# Mutating a minibinder against a Bacteroidota nuclear pore complex subunit

The target is a Bacteroidota protein described as a nuclear pore complex subunit, possibly one domain of it. Its largely helical site poses a mixed chemical problem: aspartates and glutamates, which favor water or a positive partner, lie beside aromatic and aliphatic side chains, which favor burial. All structures here are predicted, and the binding outcomes are computed from them rather than measured.

Target sequence: MEPLLIEKTDDTPGIHFDPAQNIFQIAGKSMPENPVKFYSKVFEWLNTFSSEVDSGTSILLNVRFDYFNTASSKLFLDLLDLFAELVEAGATVKVLWNYRKGDDDMKDAGEEYAEMVEIPFEYKEN

Starting binder, 64 residues: SEEERRRLRRRRMKAQIALGEVGLGLGLDDQEFPRSEDFTEEELEAFVENFEAFAEEVIRRARQ

Computed backbone of the complex, before any changes:
């Protein structure tokens, strides 16, 4: 399957999903002008990947948001739900939630997402 | 207290996600989305138990 490569901009996160290299990364700011259009590319990729993922595949989703707006907060939950569906297909999924030292808001956001989805989270202070 | 501040931050995050769900369902653009910071602690606490009423109130404010 071809990797998903979306370059980071000032207003949208960089996304690098490459199953062949076992890379799953999201980083940057998420305040896209058209949030549904931006995230639909990611959802389409993940839906295709879910039909191809092998049982026993291990995924570490590495997330480092600098900031995300209201629309992105919901669309990211939808993204996490798609990763949770991979667990139902026999994959193992874990989230590595990065936050800057002193960024209590970002840390607590990760903890809130972890309560909403059945994916284990680890937290990394940067 | 630190525990009270953490509880508030978690409630604000829940509210933000609920706002996102309602706003996207209504087709609001990014500038129409109200922010959870636009609500007092008392409002957030009252709405945590009923996300539908909370989301409707925030959208009502966004469209005034």
């Amino acid at each position: 399957m071809e990797p998903l490569l979306i370059e980071k901009t000032d207003d949208t996160p960089g996304i690098h999903f490459d199953p062949a290299q076992n890379i799953f990364q999201i980083a940057g700011k998420s305040m896209p002008e058209n949030p549904v259009k931006f995230y639909s590319k990611v959802f389409e990729w993940l839906n295709t990947f879910s039909s191809e993922v092998d049982s026993g595949t291990s995924i570490l989703l590495n997330v480092r948001f600098d900031y995300f707006n209201t629309a992105s907060s919901k669309l990211f939950l939808d993204l996490l739900d798609l990763f949770a569906e991979l667990v139902e297909a026999g994959a193992t999924v874990k989230v590595l939630w990065n936050y800057r030292k002193g960024d209590d808001d970002m840390k607590d956001a990760g903890e809130e997402y972890a309560e909403m989805v059945e994916i284990p989270f680890e937290y990394k202070e940067n | 207290s630190e525990e009270e501040r953490r509880r508030l931050r978690r409630r604000r995050m829940k509210a933000q996600i609920a706002l996102g769900e309602v706003g996207l369902g209504l087709g609001l653009d990014d500038q129409e989305f109200p922010r959870s910071e636009d609500f007092t602690e008392e409002e957030l606490e009252a709405f945590v138990e009923n996300f539908e009423a909370f989301a409707e109130e925030v959208i009502r404010r966004a469209r005034q």

Residues are numbered along each chain. The binder's first helix runs from the target's acidic patch, between D104 and E115, across F68, Y113 and M116, to K74 and L75. A binder loop lies against target N69, T70 and A71. All mutations are in the binder, and each design is built from the best design so far.

## 1. R5K/L19F

Compared with the starting design, R5K/L19F produces tighter predicted binding. Both positions are in the first helix. Neither arginine nor lysine at position 5 holds a steady target contact, and F19, like the leucine before it, only grazes target T70. The contacts do not explain the gain, and neither mutation can be credited alone. Both are carried forward.

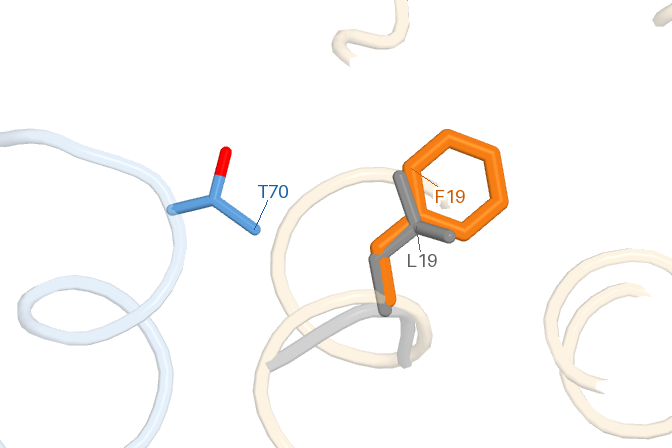
L19F near target T70, with the old side chain gray, the new one orange and target residues blue. The close-ups each come from a single predicted structure, whose polar contacts are dashed; some don't hold up in repeat predictions, and the text doesn't count them.

## 2. R12K/E37N

Predicted affinity for the R12K/E37N variant goes down. Helix position 12 keeps its positive charge and loop position 37 loses a negative one. Neither engages the target steadily before or after, so the contacts leave the decline unexplained. The pair is dropped.

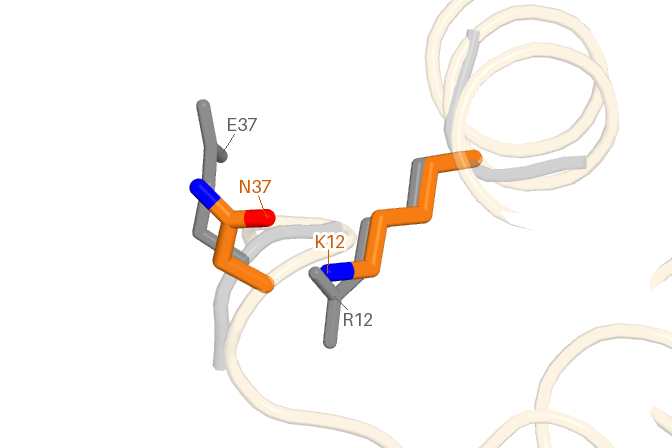
R12K/E37N, with no target residue close enough to be drawn.

## 3. R9F/G20H

In terms of modelled binding, R9F/G20H is a large step backward, and the binder cannot be placed reliably. Its R9 had rested against target D104, D105 and D108, forming a salt bridge with D108 that phenylalanine cannot make. Histidine adds bulk where G20 had skimmed target T70 and K74. Either change could be responsible, and neither is kept.

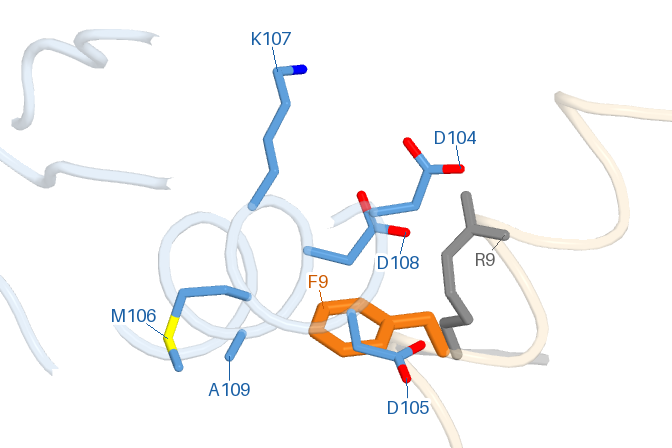
R9F laid onto the earlier design's pose, beside target D104, D105 and D108.

## 4. E21Y

Relative to the best design so far, E21Y produces much looser predicted binding. Tyrosine lies against target K74, as the glutamate did, but binder I17 loses its contact with that lysine. The ring may disturb the local fit while also removing a favorable negative charge. E21 stays.

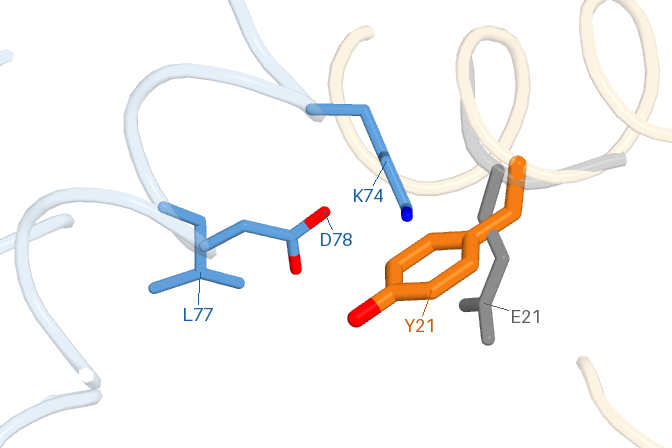
E21Y beside target K74, L77 and D78.

## 5. R6Y/F19S

Predicted affinity for R6Y/F19S falls sharply, and no dependable binding mode emerges. Binder R6 had lightly touched target D108 and E111, and F19 had brushed T70. Such marginal contacts hardly explain the result, though lost charge near the acidic patch or serine's weaker helix preference might contribute. Both mutations are discarded.

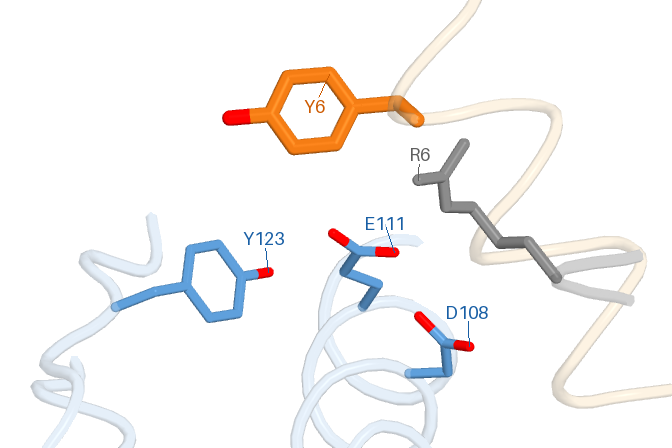
R6Y laid onto the earlier design's pose, near target D108, E111 and Y123.

## 6. R10S/R35L

For computed binding, R10S/R35L is a major setback that leaves the binder's position uncertain. Its R10 had lain along target D108, E111 and E112, with salt bridges to E111, E112 and E115. Serine has neither the reach nor the charge for this. Loop residue R35 had no steady contact, making R10S the likelier cause, although it is not tested alone. Both arginines stay.

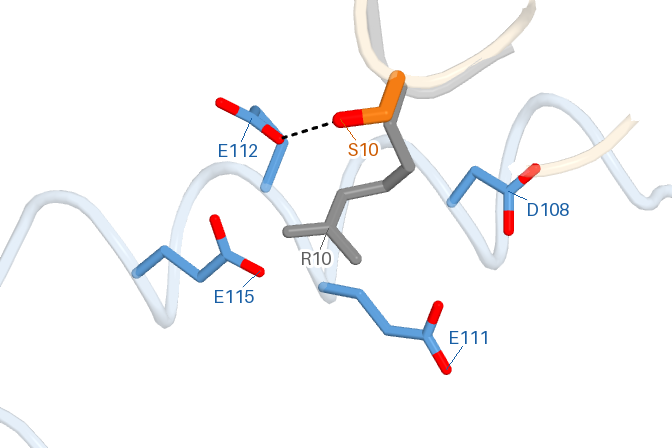
R10S facing target D108, E111, E112 and E115.

## 7. M13L/F33Q

Against the best design so far, M13L/F33Q gives far weaker predicted binding and no trustworthy arrangement of the complex. Binder M13 had nestled among target F68, A109, E112 and Y113, where branched leucine may fit less well than flexible methionine. In the loop, polar glutamine replaces a ring that covered target T70 and A71. The effects cannot be separated, and neither mutation is retained.

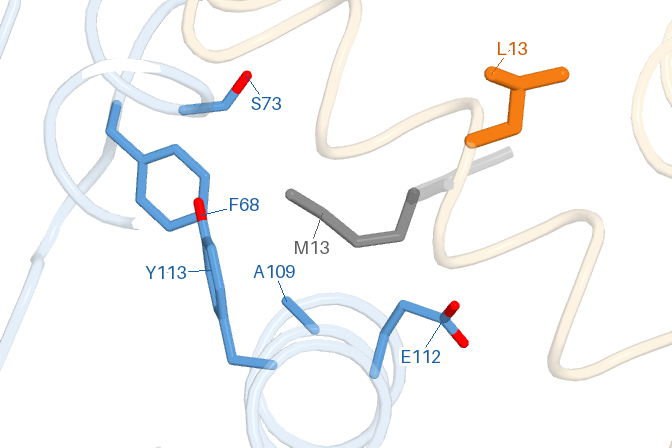
M13L laid onto the earlier design's pose, among target F68, A109, E112 and Y113.

## 8. I17N

Predicted affinity for I17N drops steeply, and the binder has no well-defined placement. Its I17 had sat against target S73, K74, Y113 and M116. Asparagine probably suits this partly nonpolar hollow poorly, because its amide would give up water without assured hydrogen-bond partners. Isoleucine is retained.

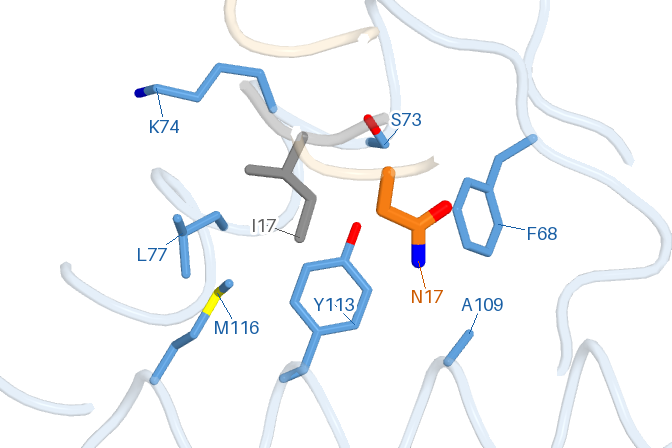
I17N laid onto the earlier design's pose, near target S73, K74, Y113 and M116.

## 9. K14V/F19S

In modelled binding, K14V/F19S falls far behind the best design so far, with no reliable docking geometry. Valine removes the long, positive side chain that lay against target E112. Serine again replaces the ring near target T70. Both designs containing F19S fare badly, but each has a second mutation, so its role is unresolved. The pair is set aside.

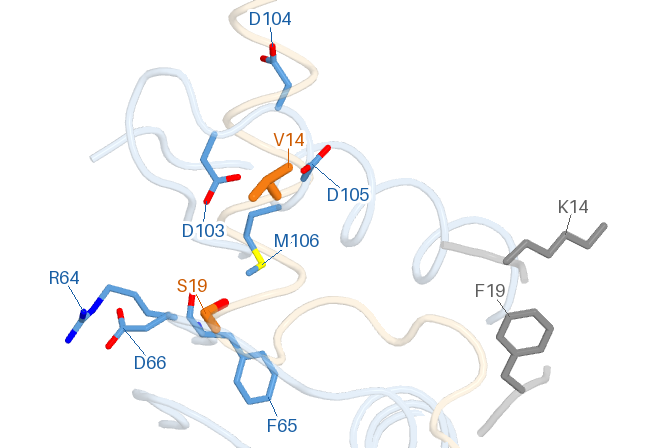
K14V/F19S laid onto the earlier design's pose, with target R64 to D66 and D103 to M106.

## 10. I17L

Compared with the best design so far, I17L produces looser predicted binding. Leucine still meets target S73, Y113 and M116 but loses K74, and a new backbone hydrogen bond from binder P34 to target T70 does not compensate. Together with I17N, this suggests that the position needs both nonpolar character and isoleucine's shape. I17 remains.

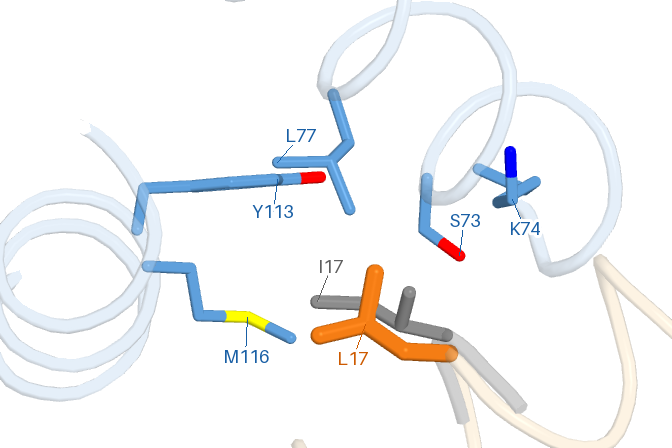
I17L beside target S73, K74, Y113 and M116.

## 11. E21S

Predicted affinity for the E21S variant decreases. Serine still touches target K74, but binder Q16 no longer rests against target S73. Both serine and tyrosine remove the negative charge beside K74, so electrostatic attraction may matter here even without a salt bridge. Glutamate is kept.

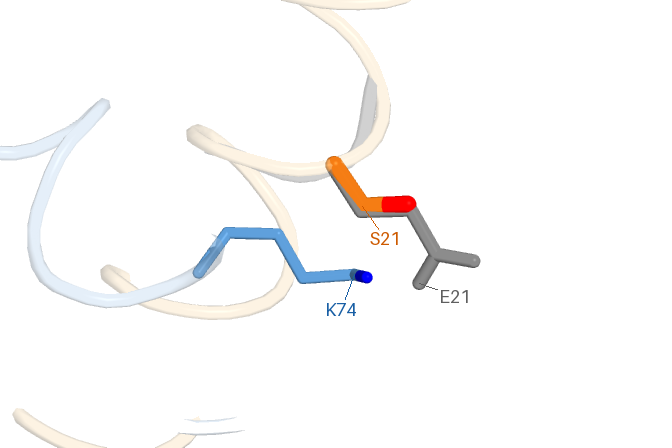
E21S beside target K74.

## 12. K14E

In terms of computed binding, K14E is a step backward. Where lysine had lain against target E112, glutamate brings a like charge close to it, and binder R10 loses its packing against target E111. Repulsion from the acidic patch is a plausible cause. The mutation is dropped.

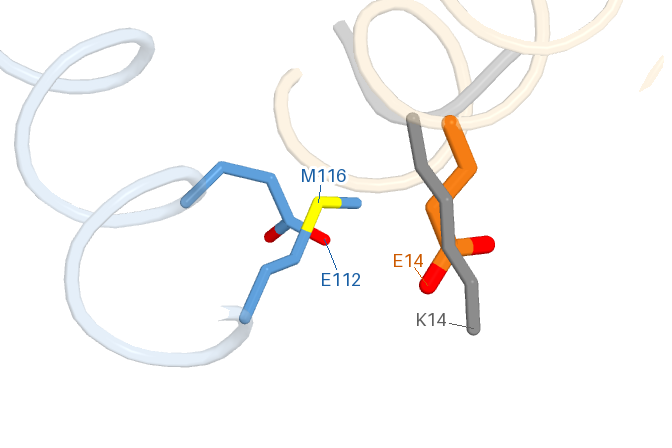
K14E near target E112 and M116.

## 13. G20A/L24I

Relative to the best design so far, G20A/L24I yields much weaker predicted binding, and the pose becomes uncertain. Alanine adds a methyl group where binder G20 passed target T70 and K74. Isoleucine reshapes the side chain that had covered target A71, K74 and L75. This end of the helix may have little spare room, but neither change is isolated. Both are discarded.

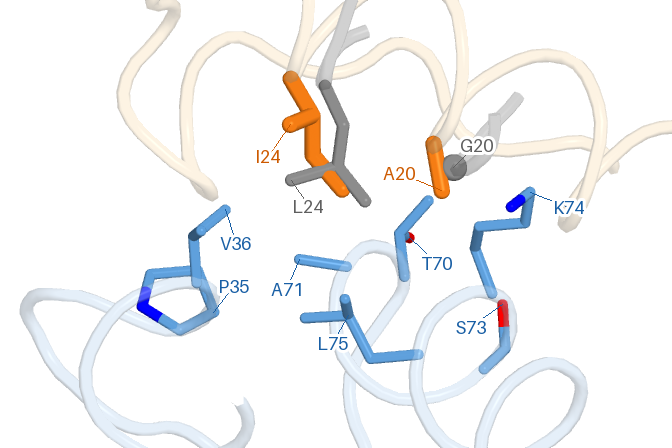
G20A/L24I near target T70, A71, K74 and L75.

## 14. R9Q/F33Y

Predicted affinity for R9Q/F33Y goes down sharply. Glutamine still touches target D108 but gives up the salt bridge and the contacts with D104 and D105. Y33 covers target T70 and A71 as phenylalanine did. Elsewhere, binder D30 gains packing against target N69, while binder R10 loses packing against E112. Lost charge at position 9 would also fit the R9F/G20H result, though the added hydroxyl may contribute. Neither mutation is kept.

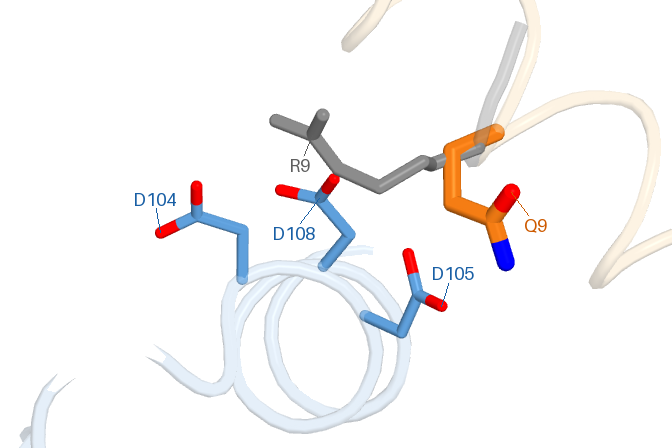
R9Q beside target D104, D105 and D108.

## 15. R10P/K14T

For modelled binding, R10P/K14T is a large retreat, leaving no credible placement of the binder. Proline removes the salt bridges to target E111, E112 and E115 and tends to break helices. Threonine shortens and neutralizes the neighboring side chain at target E112. Either could be costly, and the pair is dropped.

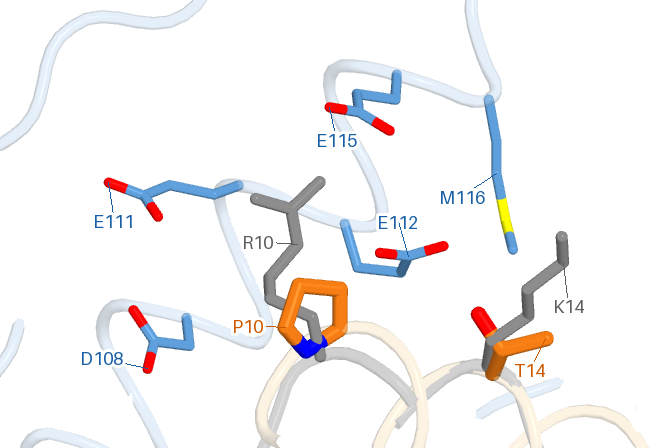
R10P/K14T laid onto the earlier design's pose, near target E111, E112 and E115.

## 16. K14R

Compared with the best design so far, K14R produces tighter predicted binding. Arginine keeps the contact with target E112, adds a salt bridge to it, and reaches target M116. Its greater length and broad guanidinium group probably let it pair with the carboxylate while lying against the methionine. K14R is carried forward.

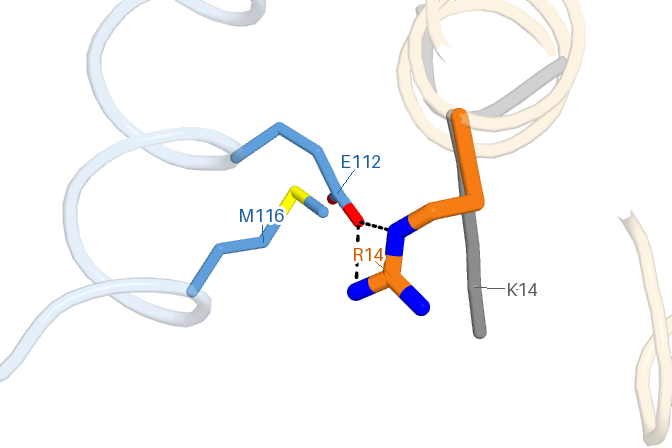
K14R beside target E112 and M116.

## 17. R14A

Predicted affinity for the R14A variant falls steeply. Alanine only grazes target E112 and M116, and the salt bridge disappears. Since alanine favors helices, the loss probably reflects missing reach and charge, consistent with the designs carrying valine, threonine or glutamate here. R14 stays.

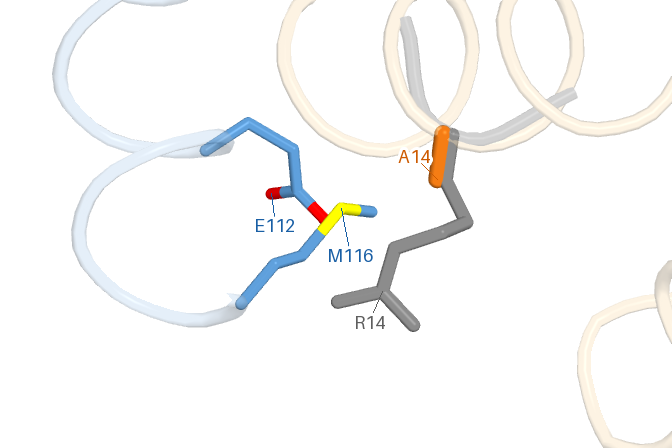
R14A near target E112 and M116.

## 18. P34L

In terms of computed binding, P34L is a large step backward. Proline and leucine at this loop position both make only glancing contact with target T70, so the contacts offer no explanation. Proline may stiffen the loop that presents binder F33. The mutation is not kept.

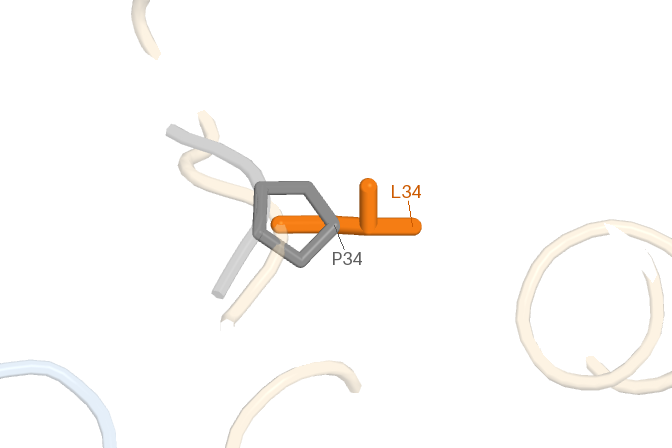
P34L, with no target residue close enough to be drawn.

## What the predictions favor at this site

The best design overall is design 16, which combines R5K/K14R/L19F. It is predicted to bind far better than the starting design, and its interface is modelled with confidence.

Final binder: SEEEKRRLRRRRMRAQIAFGEVGLGLGLDDQEFPRSEDFTEEELEAFVENFEAFAEEVIRRARQ

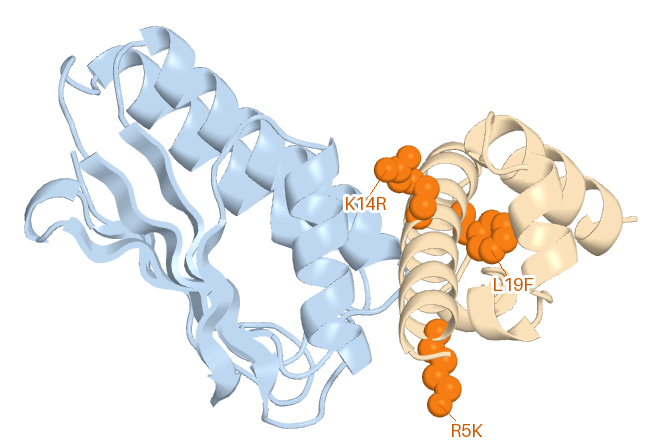
The final complex, with the target pale blue, the binder pale orange and the side chains that differ from the start as orange spheres.

The predictions favor long, positive side chains along the target's acidic patch. Binder R6 and R9 pair with D108, R10 with E111, E112 and E115, and R14 with E112 while also covering M116. Position 14 gives the clearest evidence, because single mutations compare arginine, lysine, glutamate and alanine.

Beside this patch, the favored residues are nonpolar and closely fitted: M13 against target F68, A109 and Y113, and I17 against S73, K74, Y113 and M116. Binder L24 and F33 cover the region from target T70 to L75, and G20 leaves room there. Of these, only position 17 is tested alone. Glutamate is preferred at position 21, beside target K74, while the untested Q16 and D30 meet target T70/S73 and N69, respectively.

The predictions argue against short, neutral or acidic side chains facing the acidic patch, polar or reshaped replacements for I17, and loss of the charge at E21. They also favor keeping P34, even though it scarcely touches the target.